Scientist: A protein surface mixes greasy side chains with charges and backbone groups that are content in water. How does a nanobody cover the first kind without stranding the others? Our target is a DUF3846 domain-containing protein from Actinomycetes.

Target: MSNLFRAVTIDVDGNAEAVQWDTTTGTLTHLQQAVGGLVDLVALHEHVTMWVNDEGIVKGMPMNIVATSIARGFGFTHQPYFGTAVFTGGGDEEGETLGLSEQHVEALMNLARLAQLQLA

Starting nanobody: QVQLVESGGRLVQTGGSLRLSCAASGDTLSIIFVGWFRQAPGKEREFVAAILTRGGLLYYADSVAGRFTISRDNAKNTVALQMNSLKPEDTAIYYCAAHLRRGNEKTYAYWGQGTQVTVSS

This is the structural model for those sequences.
């Protein structure tokens, strides 16, 4: 059985993409490549984690309006987020990052589409 | 392209108030976000407050919520940060930043030069 790790990436221009990664050797390299550097996490929900560049402000990355809007929907209303955002599942019992369910991928893609309308 | 100029930073006593201003010039119609950030000595730059130009949504860092107010004057192309109940921990260089986007083009960030706020005990 292949180990399908589902994630959603959303860039600062509002482009949302459902991706599948091979995480046999771990998830960190994929996360770092997607955000363009070292990562910081935001636990939005037990089964949904958002990852962003931990130096996004220092590096002058633009605000991610779509990702920030999604985070507001989870009750994270006090700050914006910067740079490309990656959405994964939560952690397992060992603290390893899990992929998203198909249902959560679909929900995130729909939320991104709705939030993108605010940009237009 | 946009140019941002901050003003209003100065020395104030703990408990005091101060109003910072960020004046924008250039392609101001493309601005979608204006925010205030700060950097204390020996620390990384951190988010303070922001306003989206569409919908007027406001954001505040937890450390300043209830004490700081961000506001925008579209007629003057300025964004202000009213800072009340100031604490020594608010001492920093405060930077204004704007993000610009035209239609479906890329988003660009521009920064001002910074203005120093010092809060004495």
């Amino acid at each position: 059985m292949s180990n399908l790790f589902r994630a959603v990436t959303i860039d600062v221009d509002g482009n949302a993409e459902a991706v599948q990664w091979d995480t046999t050797t771990g998830t960190l390299t994929h996360l770092q490549q997607a955000v363009g550097g070292l990562v910081d996490l935001v636990a939005l929900h037990e089964h949904v984690t958002m990852w962003v560049n931990d130096e996004g402000i220092v590096k002058g990355m633009p605000m991610n309006i779509v990702a920030t809007s999604i985070a507001r929907g989870f009750g994270f209303t006090h700050q914006p987020y910067f740079g490309t955002a990656v959405f994964t599942g939560g952690g397992d019992e060992e603290g390893e990052t899990l992929g998203l369910s198909e249902q959560h991928v679909e929900a995130l893609m729909n939320l991104a589409r709705l939030a993108q309308l605010q940009l237009a | 392209q946009v140019q941002l100029v901050e003003s209003g930073g100065r020395l104030v006593q703990t408990g005091g108030s101060l109003r910072l201003s960020c004046a924008a010039s250039g392609d101001t119609l493309s601005i979608i976000f204006v925010g205030w950030f700060r950097q204390a000595p020996g620390k990384e730059r951190e988010f303070v407050a922001a306003i989206l130009t569409r919908g007027g949504l406001l954001y505040y860092a937890d450390s300043v919520a209830g004490r700081f107010t961000i506001s925008r004057d579209n007629a003057k192309n300025t964004v202000a940060l009213q800072m009340n109940s100031l604490k020594p921990e608010d001492t920093a260089i405060y930077y204004c930043a704007a993000h610009l986007r035209r239609g479906n083009e890329k988003t660009y960030a521009y920064w001002g030069q910074g203005t120093q706020v010092t809060v004495s005990s």

Colleague: Initially, the binder's framework covers target I57, V58, P80 and F82, its CDR1 and CDR2 loops meet target M63 and I65, and CDR3 reaches target P62 and D13. Numbering is sequential along each chain, without an antibody scheme. The structures and binding effects, however plausible, are computed rather than measured.

Scientist: What's the predicted effect of H99Q on binding?

Colleague: Neutral. In CDR3, glutamine does what histidine does, lying against target P62 and M63 and hydrogen bonding to the M63 backbone. The ring seems dispensable. Contacts elsewhere with target R72 and D13 loosen, and the starting sequence remains the best design so far.

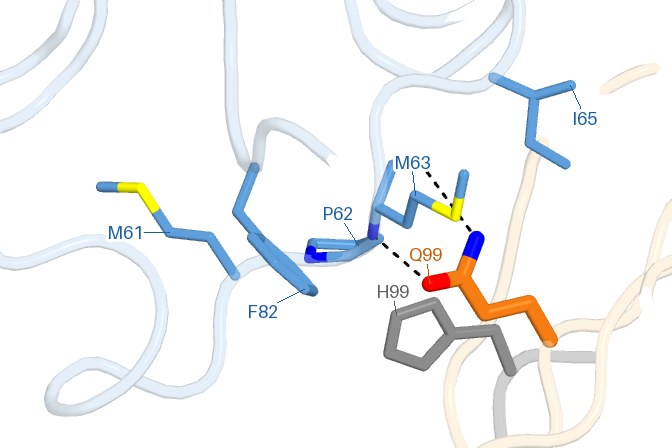
H99Q near target P62 and M63, with the old side chain gray, the new one orange and target residues blue. Here and below, any dashes link polar atoms that lie close in one sampled model; only those that persist from model to model count as bonds in the text.

Scientist: Suppose H99Y were introduced instead. What would happen to binding?

Colleague: It would be expected to weaken, so histidine stays. No reliable arrangement of the complex emerges. My inference is that tyrosine is too bulky to preserve the hydrogen bond to target M63.

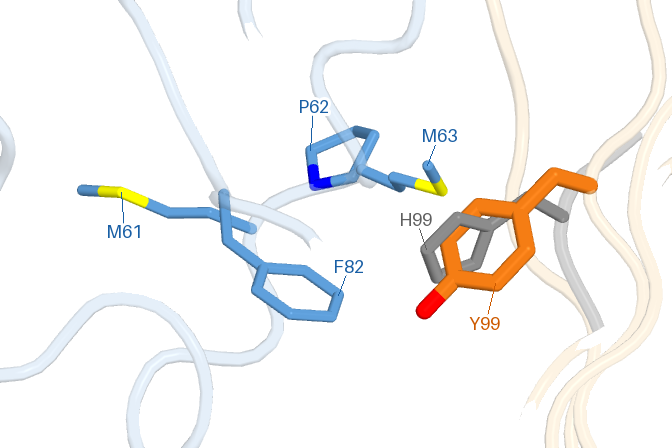
H99Y beside target M61, P62, M63 and F82.

Scientist: Is L52F with R54I likely to harm binding?

Colleague: Yes, it's predicted to be harmful, and neither is kept. In CDR2, L52 rests on target M63 and I65, while R54 hydrogen bonds to the backbone of target Q118 and A120. Phenylalanine adds bulk and isoleucine's side chain cannot make those bonds, but the variant's placement is uncertain and either could be responsible.

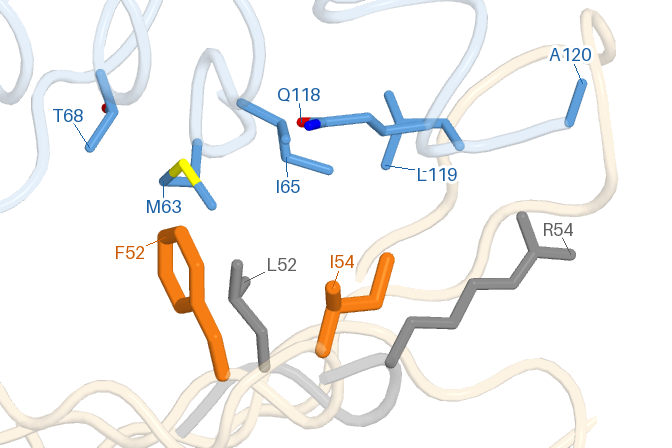
L52F and R54I with target M63, I65, Q118 and A120.

Scientist: Assume E105G were introduced. Is binding predicted to drop?

Colleague: No, it's predicted to rise, making this the best design so far. Either residue at this CDR3 position only grazes target D13, so removing a negative charge near that aspartate may be what helps. Binder Y59 also trades target R72 for H78, binder R101 shifts its packing from target D13 to L119, and binder L52 leaves target I65.

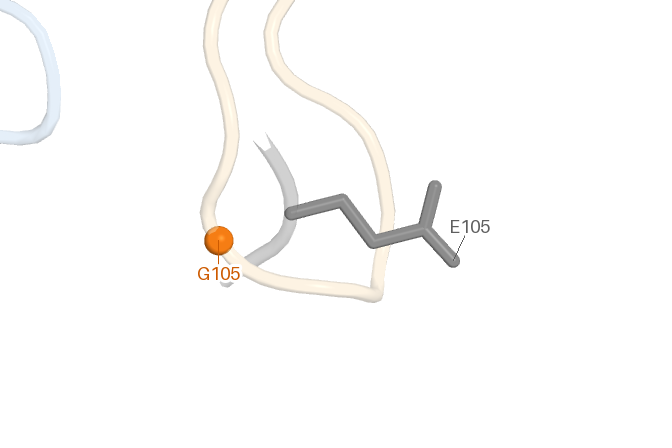
E105G, with no target residue near enough to draw.

Scientist: Does Y59F with R101T weaken the interaction?

Colleague: Yes, the predicted interaction weakens greatly, so both are discarded. Y59 in CDR2 lies along target T68 and the loop from T77 to P80. R101 in CDR3 hydrogen bonds to target D13's backbone and touches target L119. The variant has no dependable structure, and I can't separate losing tyrosine's hydroxyl from losing arginine's reach and charge.

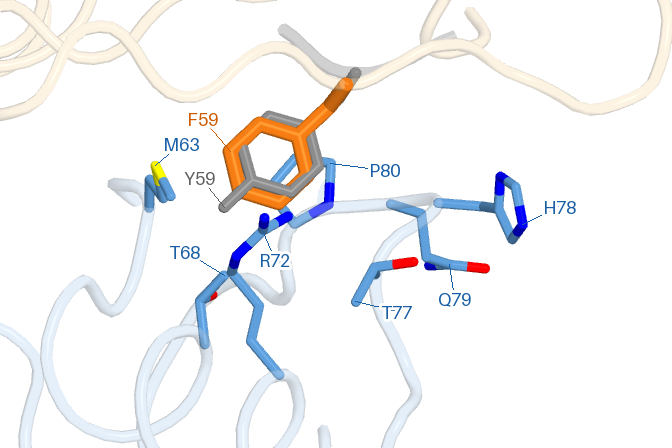
Y59F among target T68, R72, H78 and P80.

Scientist: What's the predicted effect of H99Q together with L100V?

Colleague: Positive, and both carry forward. Binder Q99 keeps the hydrogen bond to target M63, while neither leucine nor valine next door holds a lasting target contact. Binder L52 regains target I65, and binder T107 gains a hydrogen bond to target D13 while leaving P62. Valine might reshape CDR3, but H99Q's neutral round predates E105G, so the credit stays with the pair.

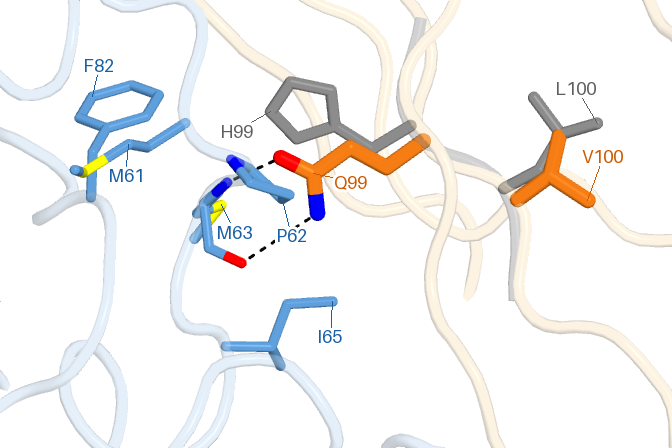
H99Q and L100V with target P62, M63 and I65.

Scientist: Suppose L52W and R101I were introduced. What would happen?

Colleague: Predicted binding would fall sharply, and neither is retained. Tryptophan may crowd target M63 and I65, where leucine fits, and isoleucine cannot reproduce arginine's hydrogen bond to target D13. Without a trustworthy model of this complex, both explanations are guesses.

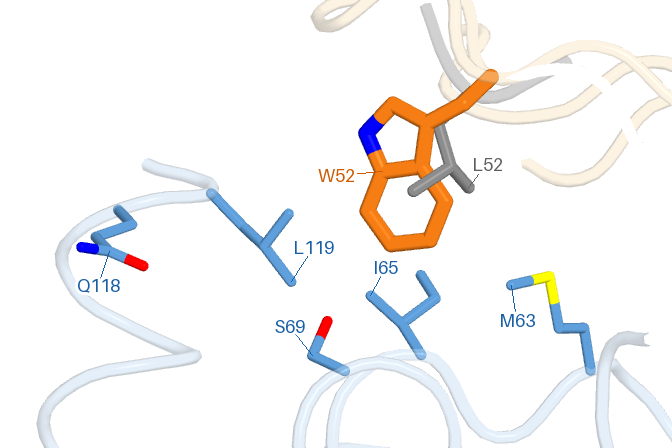
L52W near target M63, I65 and Q118.

Scientist: Is L58V with G105A likely to be harmful?

Colleague: Yes, weaker binding is expected, so the best design so far stands. L58 in CDR2 only brushes target R72, as binder G105 does target D13, and neither replacement keeps a steady contact. Such marginal contacts don't really explain the loss.

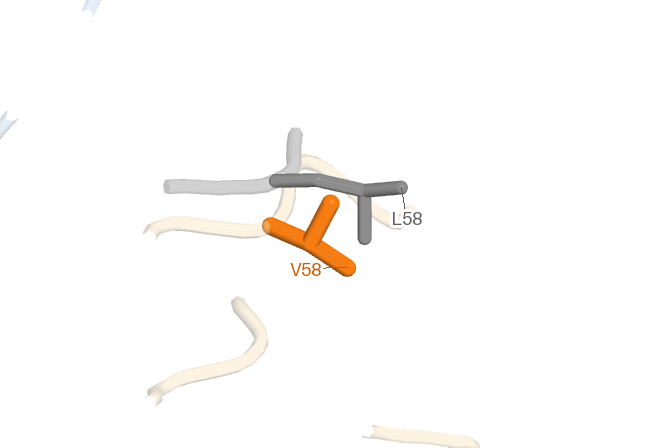
L58V, with no target residue within drawing distance.

Scientist: Assume A109Q were introduced. Is binding predicted to drop?

Colleague: No, it's predicted to rise, and the change is kept. Alanine at this CDR3 position has no stable partner on the target. Glutamine reaches far enough to lean on target P62 and hydrogen bond to the backbone of target G60, which plausibly explains the gain.

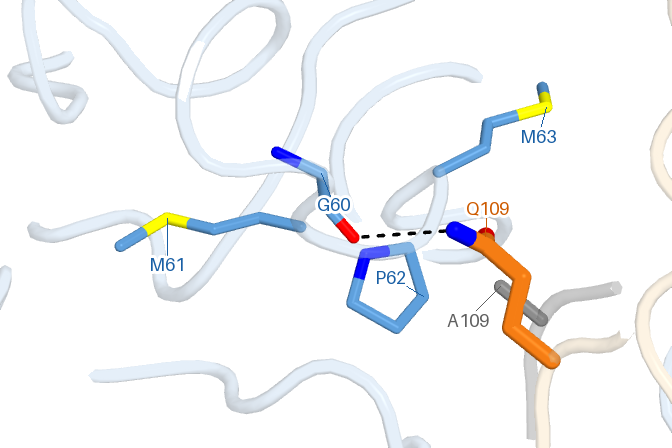
A109Q beside target G60, M61, P62 and M63.

Scientist: Does R101W weaken the interaction?

Colleague: Yes, severely in the prediction, so arginine stays. Tryptophan lies against target D13 and L119, but the hydrogen bond to D13's backbone disappears, as does binder Q109's bond to target G60. This round isolates position 101 and suggests that packing cannot replace a flexible, positive hydrogen bond donor beside an aspartate.

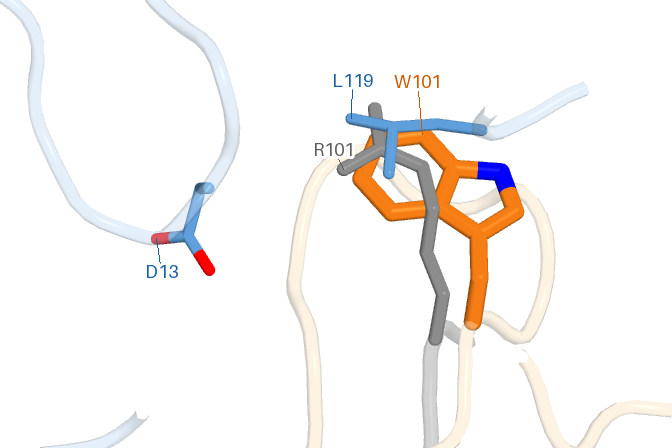
R101W with target D13 and L119.

Scientist: Briefly, what's the computed effect of T107R on binding?

Colleague: Strongly negative, and it's dropped. T107 in CDR3 hydrogen bonds to target V12's backbone and to target D13, using its own backbone as well as its hydroxyl. The arginine variant finds no convincing placement. Positive charge should suit an aspartate, but this snug spot probably needs a small side chain.

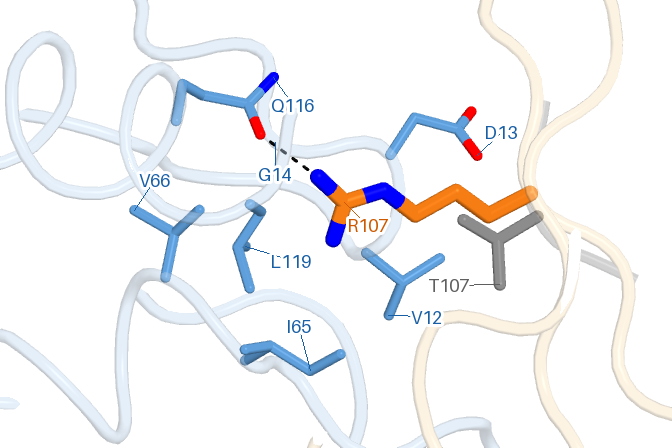
T107R near target V12, D13 and G14.

Scientist: Suppose F33L and L57I were introduced. What would happen?

Colleague: Binding would be expected to improve, and both join the best design so far. In CDR1, F33 touches target M63, whereas leucine meets I65 too, perhaps fitting that greasy patch better than a flat ring. In CDR2, position 57 leaves target R72 and skims Q118. Binder D62 gains target H78, while binder L52 loses target M63 and binder Y59 loses target P80. Neither change can claim the gain alone.

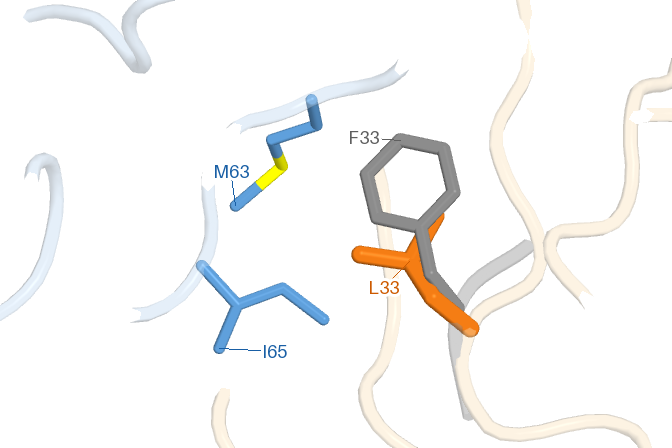
F33L beside target M63 and I65.

Scientist: Is L52V with Y59L likely to be harmful?

Colleague: No, it's predicted to be neutral, and the pair isn't adopted. Valine keeps the contact with target I65, and leucine covers target M63, T68 and R72 as tyrosine does. Some contacts shift elsewhere, but smaller hydrophobic residues appear adequate at these CDR2 positions.

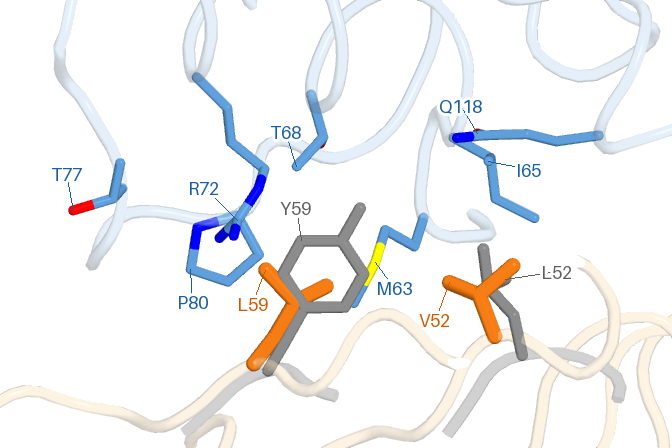
Y59L and L52V with target M63, I65, T68 and R72.

Scientist: Assume L33R and L52A were introduced. Is binding predicted to drop?

Colleague: Yes, it's predicted to drop steeply, so both leucines stay. Between them they cover target M63 and I65. The variant can't be positioned reliably, but it would presumably put a charge against that nonpolar patch while alanine leaves part of it uncovered.

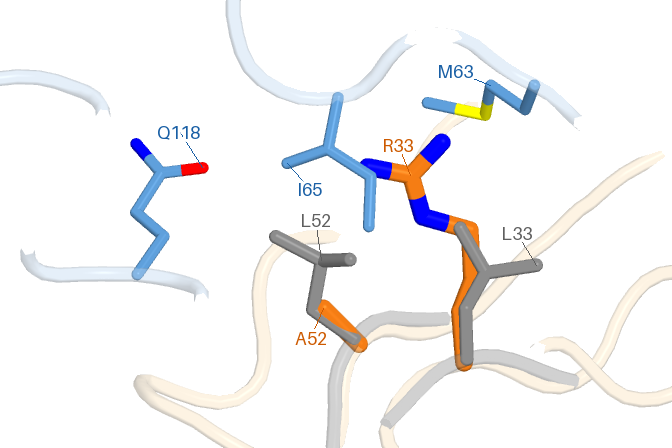
L33R and L52A laid onto the earlier design's pose, with target M63, I65 and Q118.

Scientist: Does R54Y with G105K weaken the interaction?

Colleague: No, the modelled interaction tightens, and both carry forward. Binder R54 touches target A120 and hydrogen bonds to its backbone, whereas tyrosine settles against the helical target residues L117 and Q118. Lysine, like glycine, hardly touches target D13, though it may attract it from a distance. Their separate contributions are unknown.

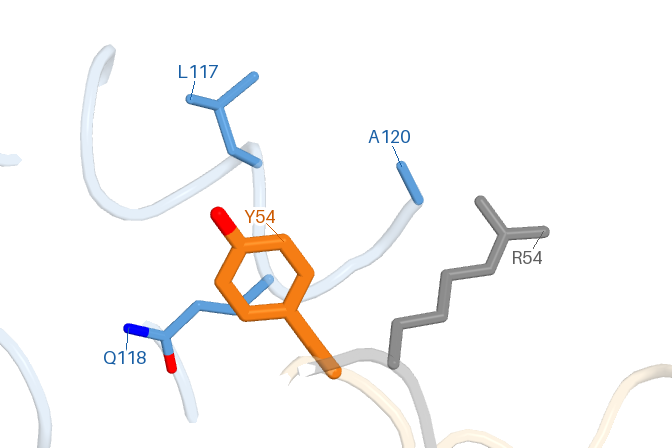
R54Y near target L117, Q118 and A120.

Scientist: In short, what's the predicted effect of I57N with K106H?

Colleague: Very negative, so neither is kept. Binder I57 now rests on target Q118, a contact asparagine loses. In CDR3, histidine exchanges K106's salt bridge with target D13 for hydrogen bonds and packing. Binder K105 picks up a salt bridge there, but binder R101 moves its hydrogen bond from target D13 to L119, and binder Y54 loses target L117. The new contacts apparently don't repay the lost ones.

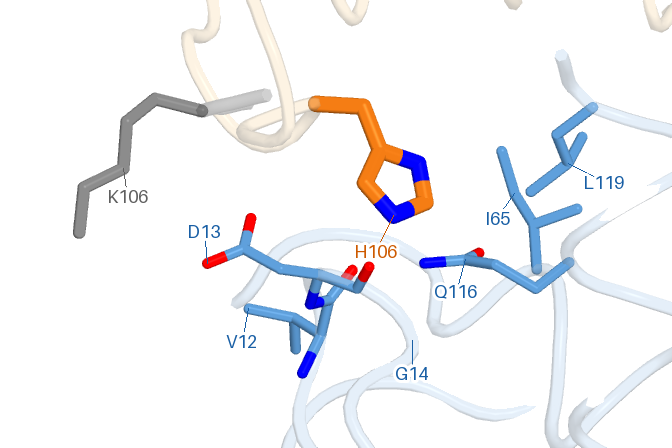
K106H near target V12, D13 and L119, with the old binder laid onto the new pose.

Scientist: Suppose L52Q and Q99W were introduced. What would happen?

Colleague: Binding would be expected to weaken greatly, and both are rejected. Binder L52 sits against target Q118, and binder Q99 hydrogen bonds to target M63's backbone. No credible complex emerges. Crowding by tryptophan would echo H99Y, though making position 52 polar may also cost something.

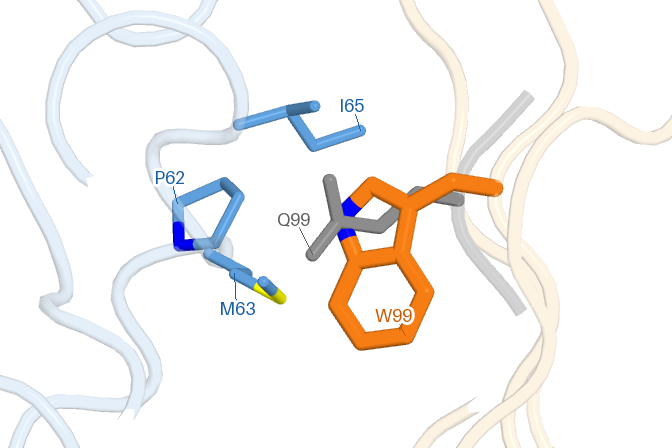
Q99W beside target P62, M63 and I65.

Scientist: Which design is best overall?

Colleague: The one carrying F33L, R54Y, L57I, H99Q, L100V, E105K and A109Q relative to the start. Its predicted binding is far better, and its interface is modelled with confidence.

Final design: QVQLVESGGRLVQTGGSLRLSCAASGDTLSIILVGWFRQAPGKEREFVAAILTYGGILYYADSVAGRFTISRDNAKNTVALQMNSLKPEDTAIYYCAAQVRRGNKKTYQYWGQGTQVTVSS

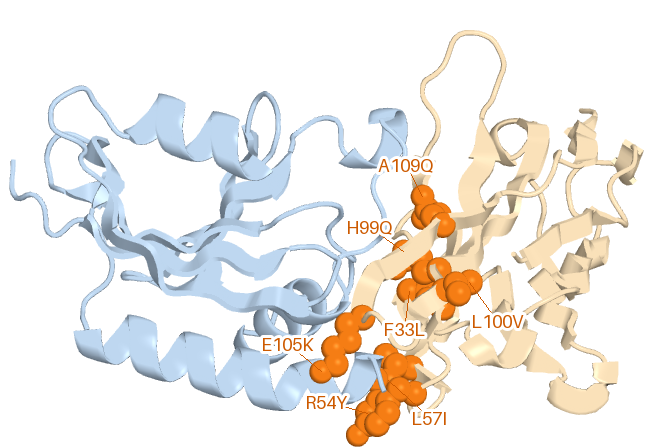
The whole final complex, with the target pale blue, the binder pale orange and side chains that differ from the start as orange spheres.

Scientist: So what does this target want from a binder?

Colleague: Around target D13, the predictions favor positive charge and well-placed hydrogen bonds: binder R101, K106 and a small T107, with no acid at 105. Along target G60 to M63, they favor slender polar side chains that reach the backbone, such as glutamine at binder 109 and glutamine or histidine at 99.

They also favor hydrophobic cover, with binder I32 and L33 over the target's M63 and I65 patch, and binder L52, Y54 and I57 around target Q118. Framework F37 and F47 cover target I57, P80 and F82, though no round tests them.

The predictions disfavor tyrosine at binder 99, tryptophan at 101 and arginine at 107. Less certainly, because those changes come in pairs, they argue against charge at 33, losing lysine at 106, and straying from a medium-sized aliphatic residue at 52.